# Editing a helical minibinder against a Calditrichota response regulator

The target is a response regulator from Calditrichota, or possibly one domain of it. Proteins of this family typically relay signals in bacterial two-component systems.

Target sequence: MRALIVEDNFTNRKILQRFLEDKFETDVAVDGLEAVAAFQEALNEGKPYNVIFLDIMMPNKDGMEVLRDIREYEEKRGIMGLDGVKIIMTSSLEGNHDILNAFKAGCEAYIVKPYNKQQIEARLAELGCDTVTV

Starting binder, 93 residues: SLSGPKLNAAEFEAARRALMRTANRDMAEPQREFDRIVADLERAMAAAGGGNLSDAQAREFIERLTAAKRREREYLRRVRRHYLDLLRRILQN

In silico complex, binder last:
């Protein structure tokens, strides 16, 4: 399974990579422009990400803009519903005004920082991303 | 093993219509649940003056919305599974 970690904070990126390393090939984007490019490239190569962990608060292009761009890109290609990439928003509670907008824009789940392994595993299990089919 | 008998075009269309009728009925509940949570969240944001929820409220709404999205996906998977079964059974002709 492939995961994209979109996070500009080094410590948070390292934590997520460590939690995912057993089951995921992980790529990193440190801002929203890198994230959209990585998503598009993976999809166009026929090796799409299964899940994206998407931080809301980032410079240049924030996570809400990335979420909308990804969903628009998928829509133009007829990718909708179950076939879209699973997007888990991540944020501190300081940005909680975006909760409603994130779900309306098409995220599947939302994680409040700081991360813990049980929380990450629970969200992945709910999305069907926690195991490779045996 | 095959999950059901072969279908001709008329049988497929009848089964597809029945599936869609059931799916429309069953999807109404998770859609209403999501809408109720959205309405509750909008009220809580308005009461908080500018949309700043308490940490406890924010965590609660996140869990409710995530669960509602999960239930929606569960419905969609069920509908897709049944539809693919119908396709498999007609393609045997």
């Amino acid at each position: 399974m492939r995961a994209l970690i979109v996070e500009d904070n080094f410590t948070n990126r390292k934590i997520l990579q460590r939690f995912l390393e057993d089951k995921f090939e992980t790529d990193v984007a440190v801002d929203g422009l890198e994230a959209v490019a990585a998503f598009q490239e993976a999809l166009n190569e026929g090796k799409p990400y299964n899940v994206i962990f998407l931080d809301i608060m980032m410079p240049n292009k924030d996570g809400m803009e990335v979420l909308r761009d990804i969903r628009e890109y998928e829509e133009k290609r007829g990718i909708m519903g179950l076939d879209g990439v699973k997007i888990i928003m991540t944020s501190s509670l300081e940005g909680n005004h975006d909760i409603l907008n994130a779900f309306k824009a098409g995220c599947e789940a939302y994680i409040v920082k700081p991360y813990n392994k049980q929380q990450i595993e629970a969200r992945l299990a709910e999305l069907g991303c926690d195991t490779v089919t045996v | 093993s095959l999950s059901g008998p072969k279908l001709n075009a008329a049988e497929f269309e009848a089964a597809r219509r029945a599936l869609m009728r059931t799916a429309n009925r069953d999807m109404a509940e998770p859609q209403r649940e999501f809408d109720r949570i959205v309405a509750d969240l909008e009220r809580a944001m308005a009461a908080a003056g500018g949309g700043n929820l308490s940490d406890a409220q924010a965590r609660e709404f996140i869990e409710r919305l995530t669960a509602a999205k999960r239930r929606e996906r569960e419905y969609l998977r069920r509908v897709r599974r049944h539809y693919l079964d119908l396709l498999r059974r007609i393609l045997q002709n």

The site on the target includes a helix bearing Ile99, Leu100, Phe103 and Lys104, a strand bearing Ala109 and Tyr110, and another helix bearing Arg123 and Glu126. Loops around Leu82 and Asn96 flank it. The binder meets this surface with two helices and the loop between them.

All structures and binding outcomes here are computed, not measured. Each design is made from the best one so far, called the parent, and compared with it.

## V38A

Val38, on the binder's first helix, rests against target Leu100. True or false: the V38A design binds less tightly than its parent.

Prediction: False; it binds more tightly. Ala38 still touches Leu100, and binder Phe34 now reaches target Leu100 and Lys104. The smaller side chain may let the helices settle together. This design becomes the parent.

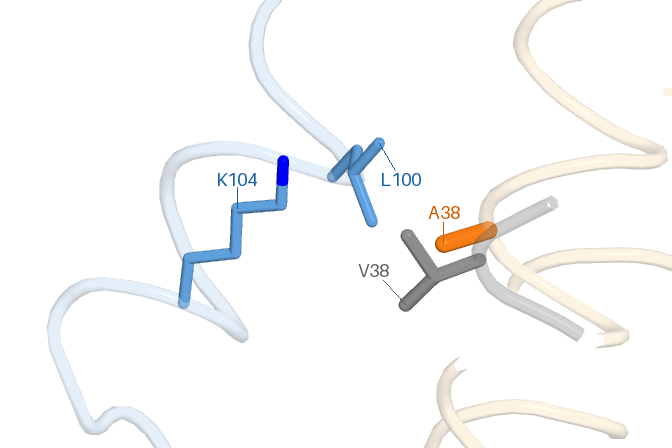
V38A beside target Leu100 and Lys104, with the old side chain in gray, the new one in orange and target residues in blue. Dashes in these pictures mark polar contacts in a single prediction; the description keeps to bonds found in a majority of the models.

## N52D and I90V

Binder Asn52 hydrogen-bonds to the backbone of target Glu94, while binder Ile90 has no lasting target contact. Would N52D with I90V be expected to raise or lower binding?

Prediction: Neither; binding likely stays level. Asp52 loses the hydrogen bond and Val90 remains off the interface. Small gains and losses elsewhere may cancel, and the parent stays.

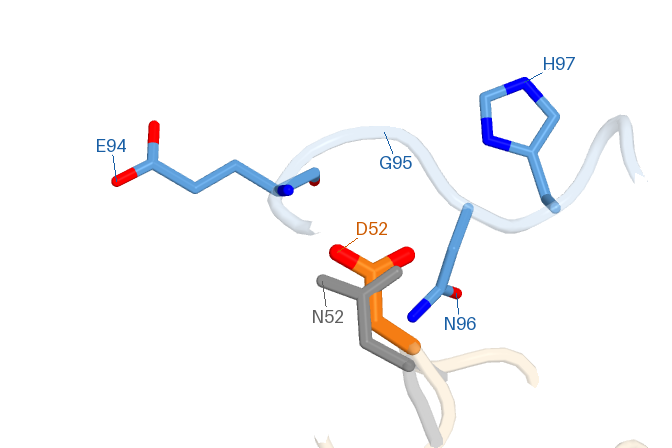
N52D near target Glu94, Gly95, Asn96 and His97.

## R77G

Arg77, on the binder's second helix, lies against target Leu82. True or false: R77G would boost affinity.

Prediction: False; affinity stays level. Gly77 hardly reaches Leu82. Several other binder residues also cover that leucine, which may make this side chain dispensable. The edit is not kept.

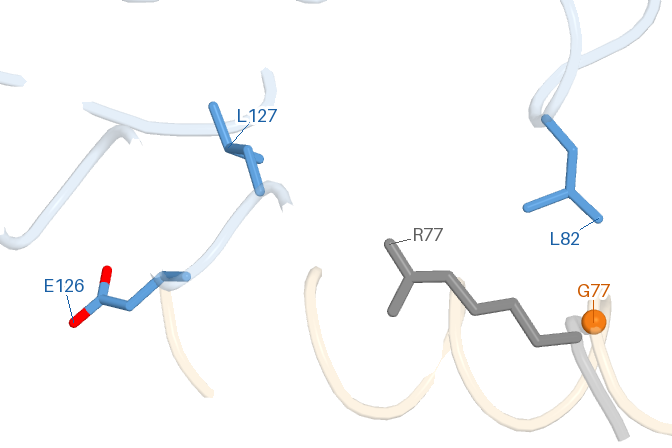
R77G with target Leu82, Glu126 and Leu127.

## E42F and R73Y

Binder Glu42 touches target Leu100 and forms a salt bridge with Lys104. Binder Arg73 contacts target Leu82 and Glu108 and hydrogen-bonds to the backbone of Glu126. Do E42F and R73Y make a weaker binder?

Prediction: Yes, weaker. Phe42 keeps the Leu100 contact but cannot form the salt bridge. Tyr73 gains target Lys86 and trades the Glu126 hydrogen bond for one to Glu108. Either lost polar link could explain the drop, and both edits are discarded.

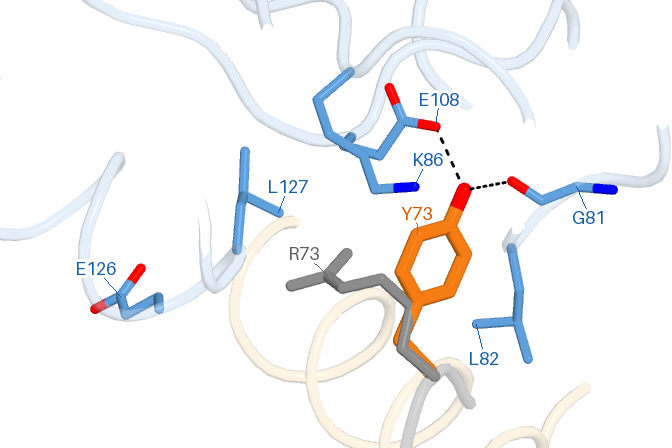
R73Y among target Leu82, Lys86, Glu108 and Glu126.

## L76R

Binder Leu76 sits against target Leu82. What's the call on L76R: keep, cut or indifferent?

Prediction: Indifferent; binding is flat. Arg76 still meets Leu82, probably because the carbon stretch of its side chain can stand in for leucine. The parent is unchanged.

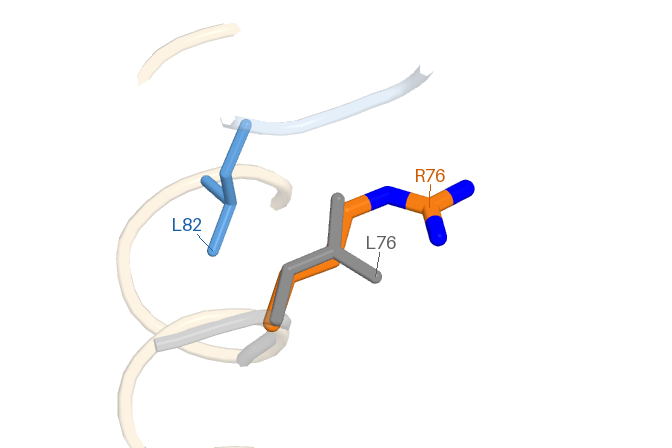
L76R next to target Leu82.

## M45Q

Binder Met45 leans on target His97. True or false: the M45Q design binds less tightly than its parent.

Prediction: False; binding is roughly equal. Gln45 only grazes His97, suggesting that this contact adds little. Met45 stays.

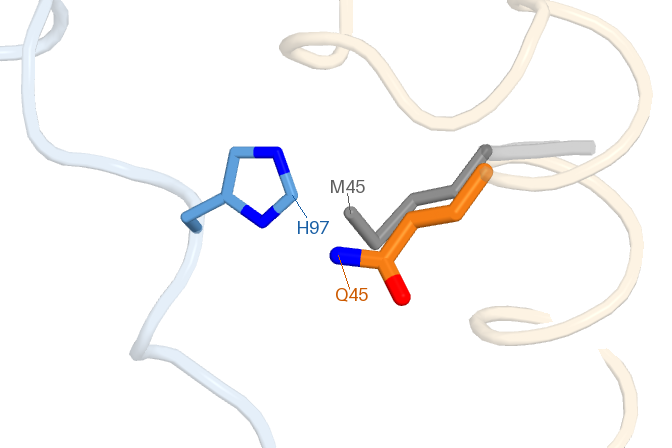
M45Q next to target His97.

## L53I and I62L

The backbone of binder Leu53 hydrogen-bonds to target Asn96, and binder Ile62 nestles against target Ile99 and Tyr110. Should L53I with I62L raise or lower binding?

Prediction: Lower it, most likely. Both positions keep their partners, but binder Thr66 loses target Ala109. These swaps move only a branch point, so shape may matter at one or both positions. Neither edit is kept.

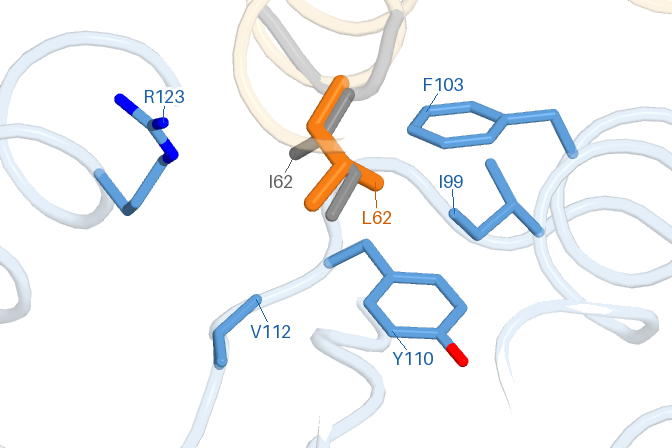
I62L among target Ile99, Phe103, Tyr110 and Val112.

## A58N and R80Y

Binder Ala58 touches target Asn96. Binder Arg80 contacts target Leu82 and forms a salt bridge with Asp83. True or false: A58N with R80Y would boost affinity.

Prediction: False; affinity holds steady. Asn58 adds a contact with target Ile99, while Tyr80 lets go of the target. Either the salt bridge matters little or the two changes offset each other. The parent stands.

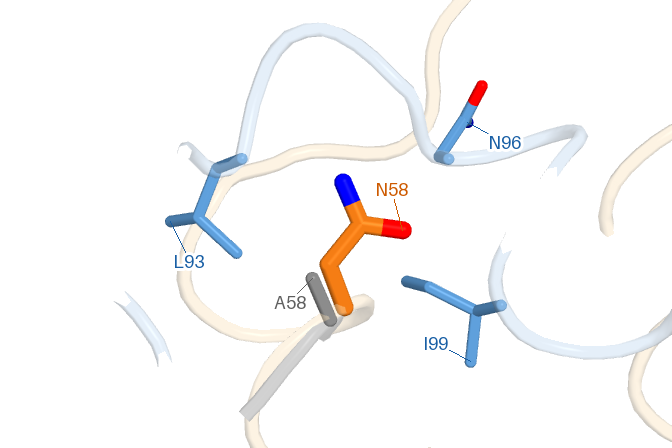
A58N with target Leu93, Asn96 and Ile99.

## K69M

Binder Lys69 lies against target Phe103. Does K69M weaken binding?

Prediction: Yes, it does. Met69 still touches Phe103, but binder Glu42 loses its salt bridge to target Lys104, and binder Thr66 loses target Ala109. Lysine's charge may help position the binder, perhaps through nearby target Glu108, though the contacts don't establish this. Lys69 stays.

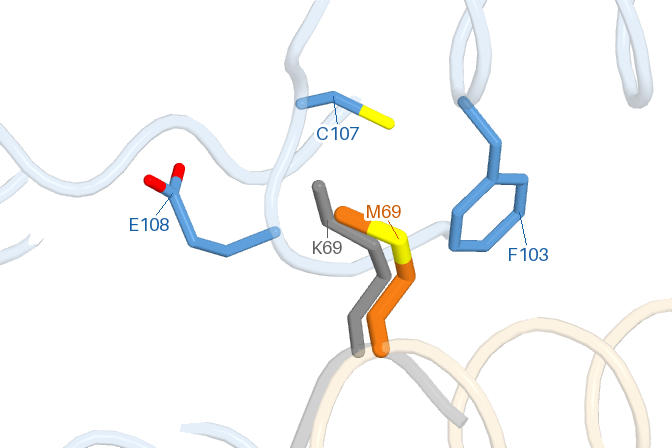
K69M near target Phe103, Cys107 and Glu108.

## N52Y

In the parent, binder Asn52 makes its hydrogen bond to the backbone of target Glu94. Keep, cut or indifferent on N52Y?

Prediction: Indifferent; binding holds level. Tyr52 merely brushes target His97. As with aspartate, the hydrogen bond goes at no apparent cost, so this loop position seems tolerant. The edit is set aside.

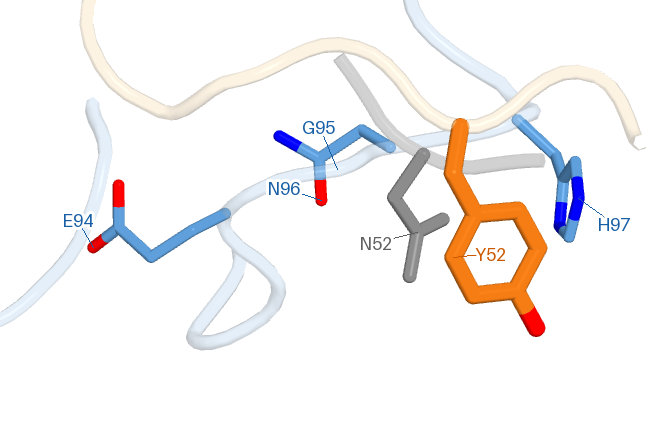
N52Y near target Glu94, Gly95, Asn96 and His97.

## F34V and L76K

Binder Phe34 covers target Leu100, Phe103 and Lys104, and binder Leu76 touches target Leu82. True or false: the design with F34V and L76K binds less tightly than its parent.

Prediction: True, it binds less tightly. Val34 falls short of the target, while Lys76 keeps the Leu82 contact. Since arginine is tolerated at 76, the missing ring is the likelier cause, though F34V is not tested alone. Both edits are dropped.

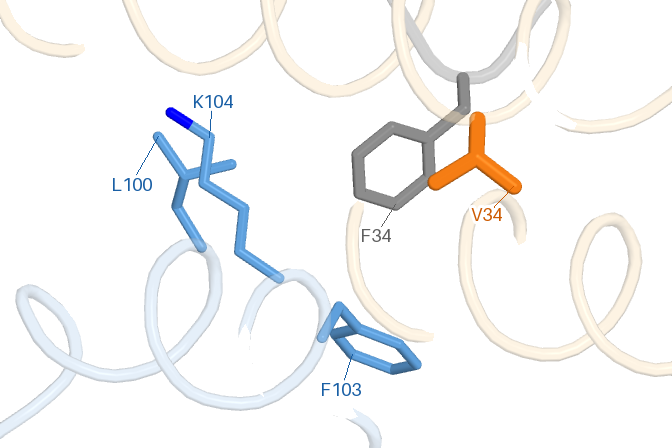
F34V facing target Leu100, Phe103 and Lys104.

## L65E

Binder Leu65 fits against target Leu100 and Phe103. Would L65E be expected to raise or lower binding?

Prediction: Lower it, and by a lot. The modelled complex no longer has a reliable arrangement, so new contacts can't be read. A carboxylate pressed against nonpolar side chains would shed water without gaining a partner, a likely reason for the loss. Leu65 stays.

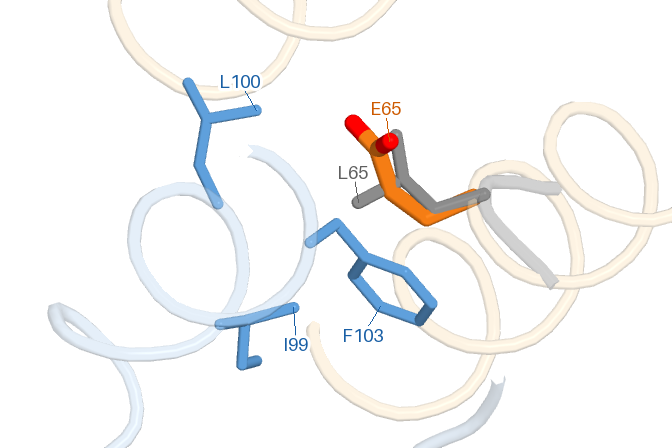
L65E with target Ile99, Leu100 and Phe103.

## T66I

Binder Thr66 contacts target Ala109 and Arg123. True or false: T66I would boost affinity.

Prediction: False; affinity is about the same. Ile66 keeps both partners and adds target Phe103, while binder Arg73 loses target Glu108. There seems to be room for a larger nonpolar group, but no net reward. The parent carries on.

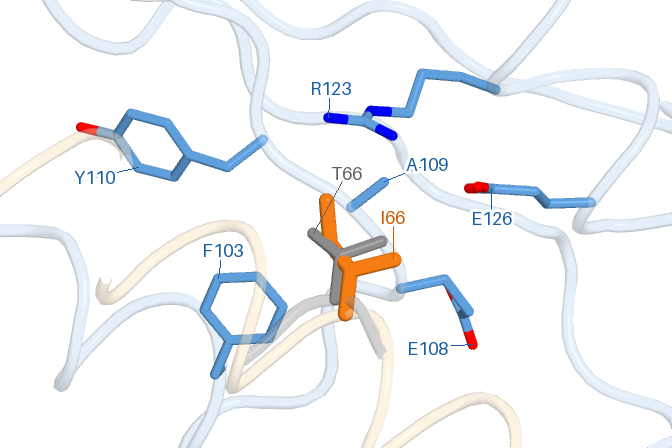
T66I among target Phe103, Ala109, Tyr110 and Arg123.

## L65Q

This edit puts glutamine in place of binder Leu65, the neighbor of target Leu100 and Phe103. Does L65Q make a weaker binder?

Prediction: Yes, much weaker. Gln65 touches Phe103 but loses Leu100. Glutamine is neutral, so charge alone can't explain both results here; the patch apparently needs a nonpolar partner. The edit is discarded.

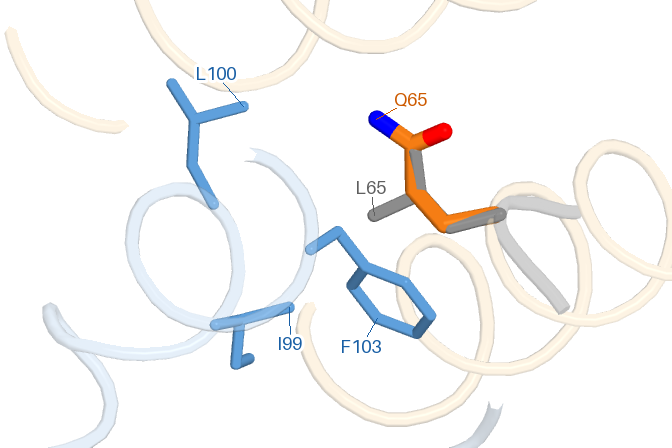
L65Q with target Ile99, Leu100 and Phe103.

## I62K

Binder Ile62 sits against target Ile99 and Tyr110. What's the call on I62K: keep, cut or indifferent?

Prediction: Cut; binding worsens sharply. No trustworthy bound structure emerges. Lysine would probably bury a positive charge on a nonpolar surface, with target Arg123 nearby.

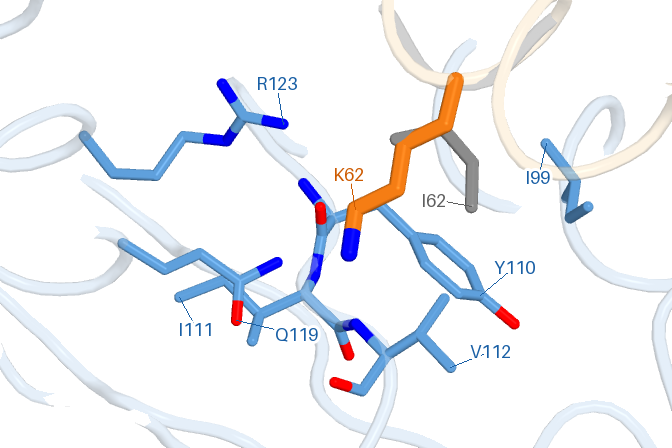
I62K laid onto the parent's pose, among target Ile99, Tyr110, Val112 and Arg123.

## L53S and R80I

Binder Leu53 makes the backbone hydrogen bond to target Asn96, and binder Arg80 engages target Leu82 and Asp83. True or false: the design with L53S and R80I binds less tightly than its parent.

Prediction: True, far less tightly. Ser53 loses its hold on the target, Ile80 scarcely reaches Leu82, and binder Arg77 slips off Leu82 too. The earlier R80Y design loses the Asp83 salt bridge without harm, so suspicion falls on L53S: leucine may brace the loop so that its backbone can bond. The pairing leaves this unproven, and neither edit is kept.

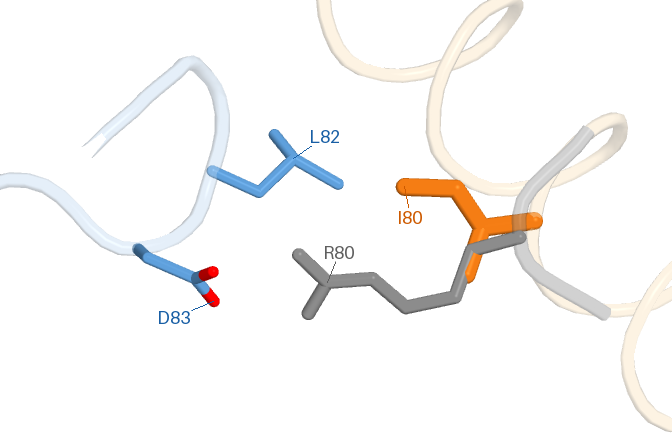
R80I beside target Leu82 and Asp83.

## L41G

Binder Leu41 rests on target Leu100. Should L41G raise or lower binding?

Prediction: Neither; binding is likely unchanged. Gly41 makes no lasting contact, but binder Phe61 now touches target Ile99 and Leu100, plausibly filling the vacancy. The parent remains.

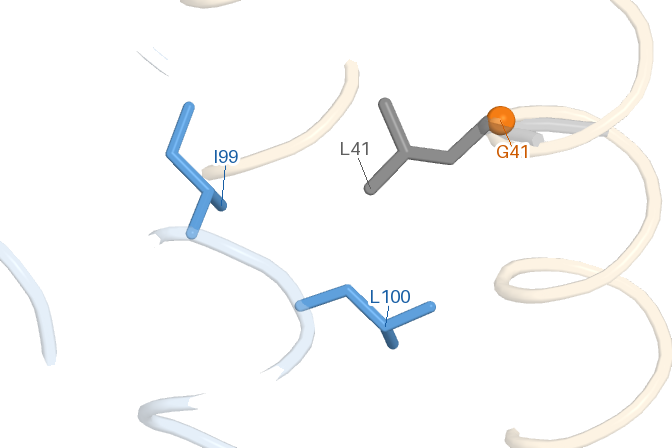
L41G facing target Ile99 and Leu100.

## P30L and L41F

Pro30, in the binder's first helix, has no regular contact with the target, while binder Leu41 touches target Leu100. True or false: P30L with L41F would boost affinity.

Prediction: True, affinity goes up. Phe41 spans target Ile99 and Leu100, and Leu30 stays off the interface. Binder Arg77 gains a hydrogen bond to the backbone of target Leu127, while binder Arg73 loses target Glu108. The ring may cover the nonpolar patch better, and removing proline may steady the helix; their shares can't be separated. Both edits are kept.

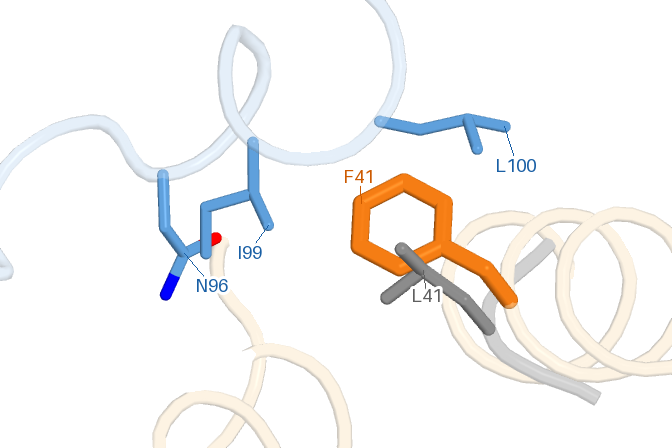
L41F with target Asn96, Ile99 and Leu100.

## The resulting design

The best design carries P30L, V38A and L41F. Its interface is modelled with confidence, and it is predicted to bind far better than the starting binder.

Final sequence: SLSGPKLNAAEFEAARRALMRTANRDMAELQREFDRIAADFERAMAAAGGGNLSDAQAREFIERLTAAKRREREYLRRVRRHYLDLLRRILQN

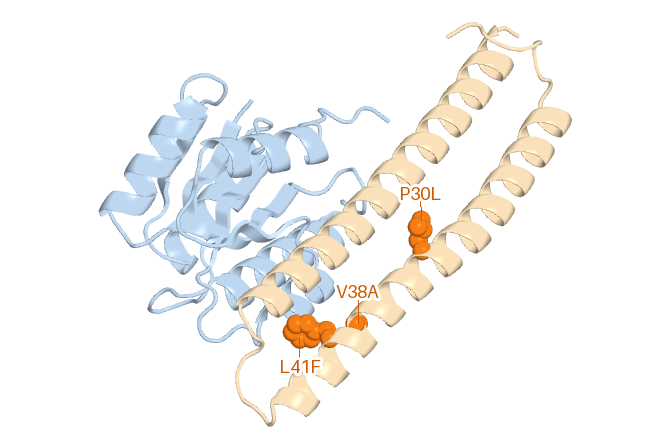
The final complex, with the target in pale blue, the binder in pale orange and side chains that differ from the start as orange spheres.

## What this target wants

The predictions favor nonpolar cover for target Ile99, Leu100, Phe103 and Tyr110. Binder Ile62 and Leu65 carry that core: avoid lysine at 62 and polar or charged groups at 65. On the first helix, they favor a small alanine at 38 between phenylalanines at 34 and 41, although the evidence for both rings comes from paired edits.

Around the core, they favor lysine over methionine at binder position 69. Paired edits also suggest keeping Leu53 in the loop and not replacing Glu42 and Arg73 together with aromatics. Binder positions 45, 52, 66, 76 and 77 tolerate the substitutions tried, with no predicted gain. Above all, the predictions favor a close, nonpolar fit over the target's central patch.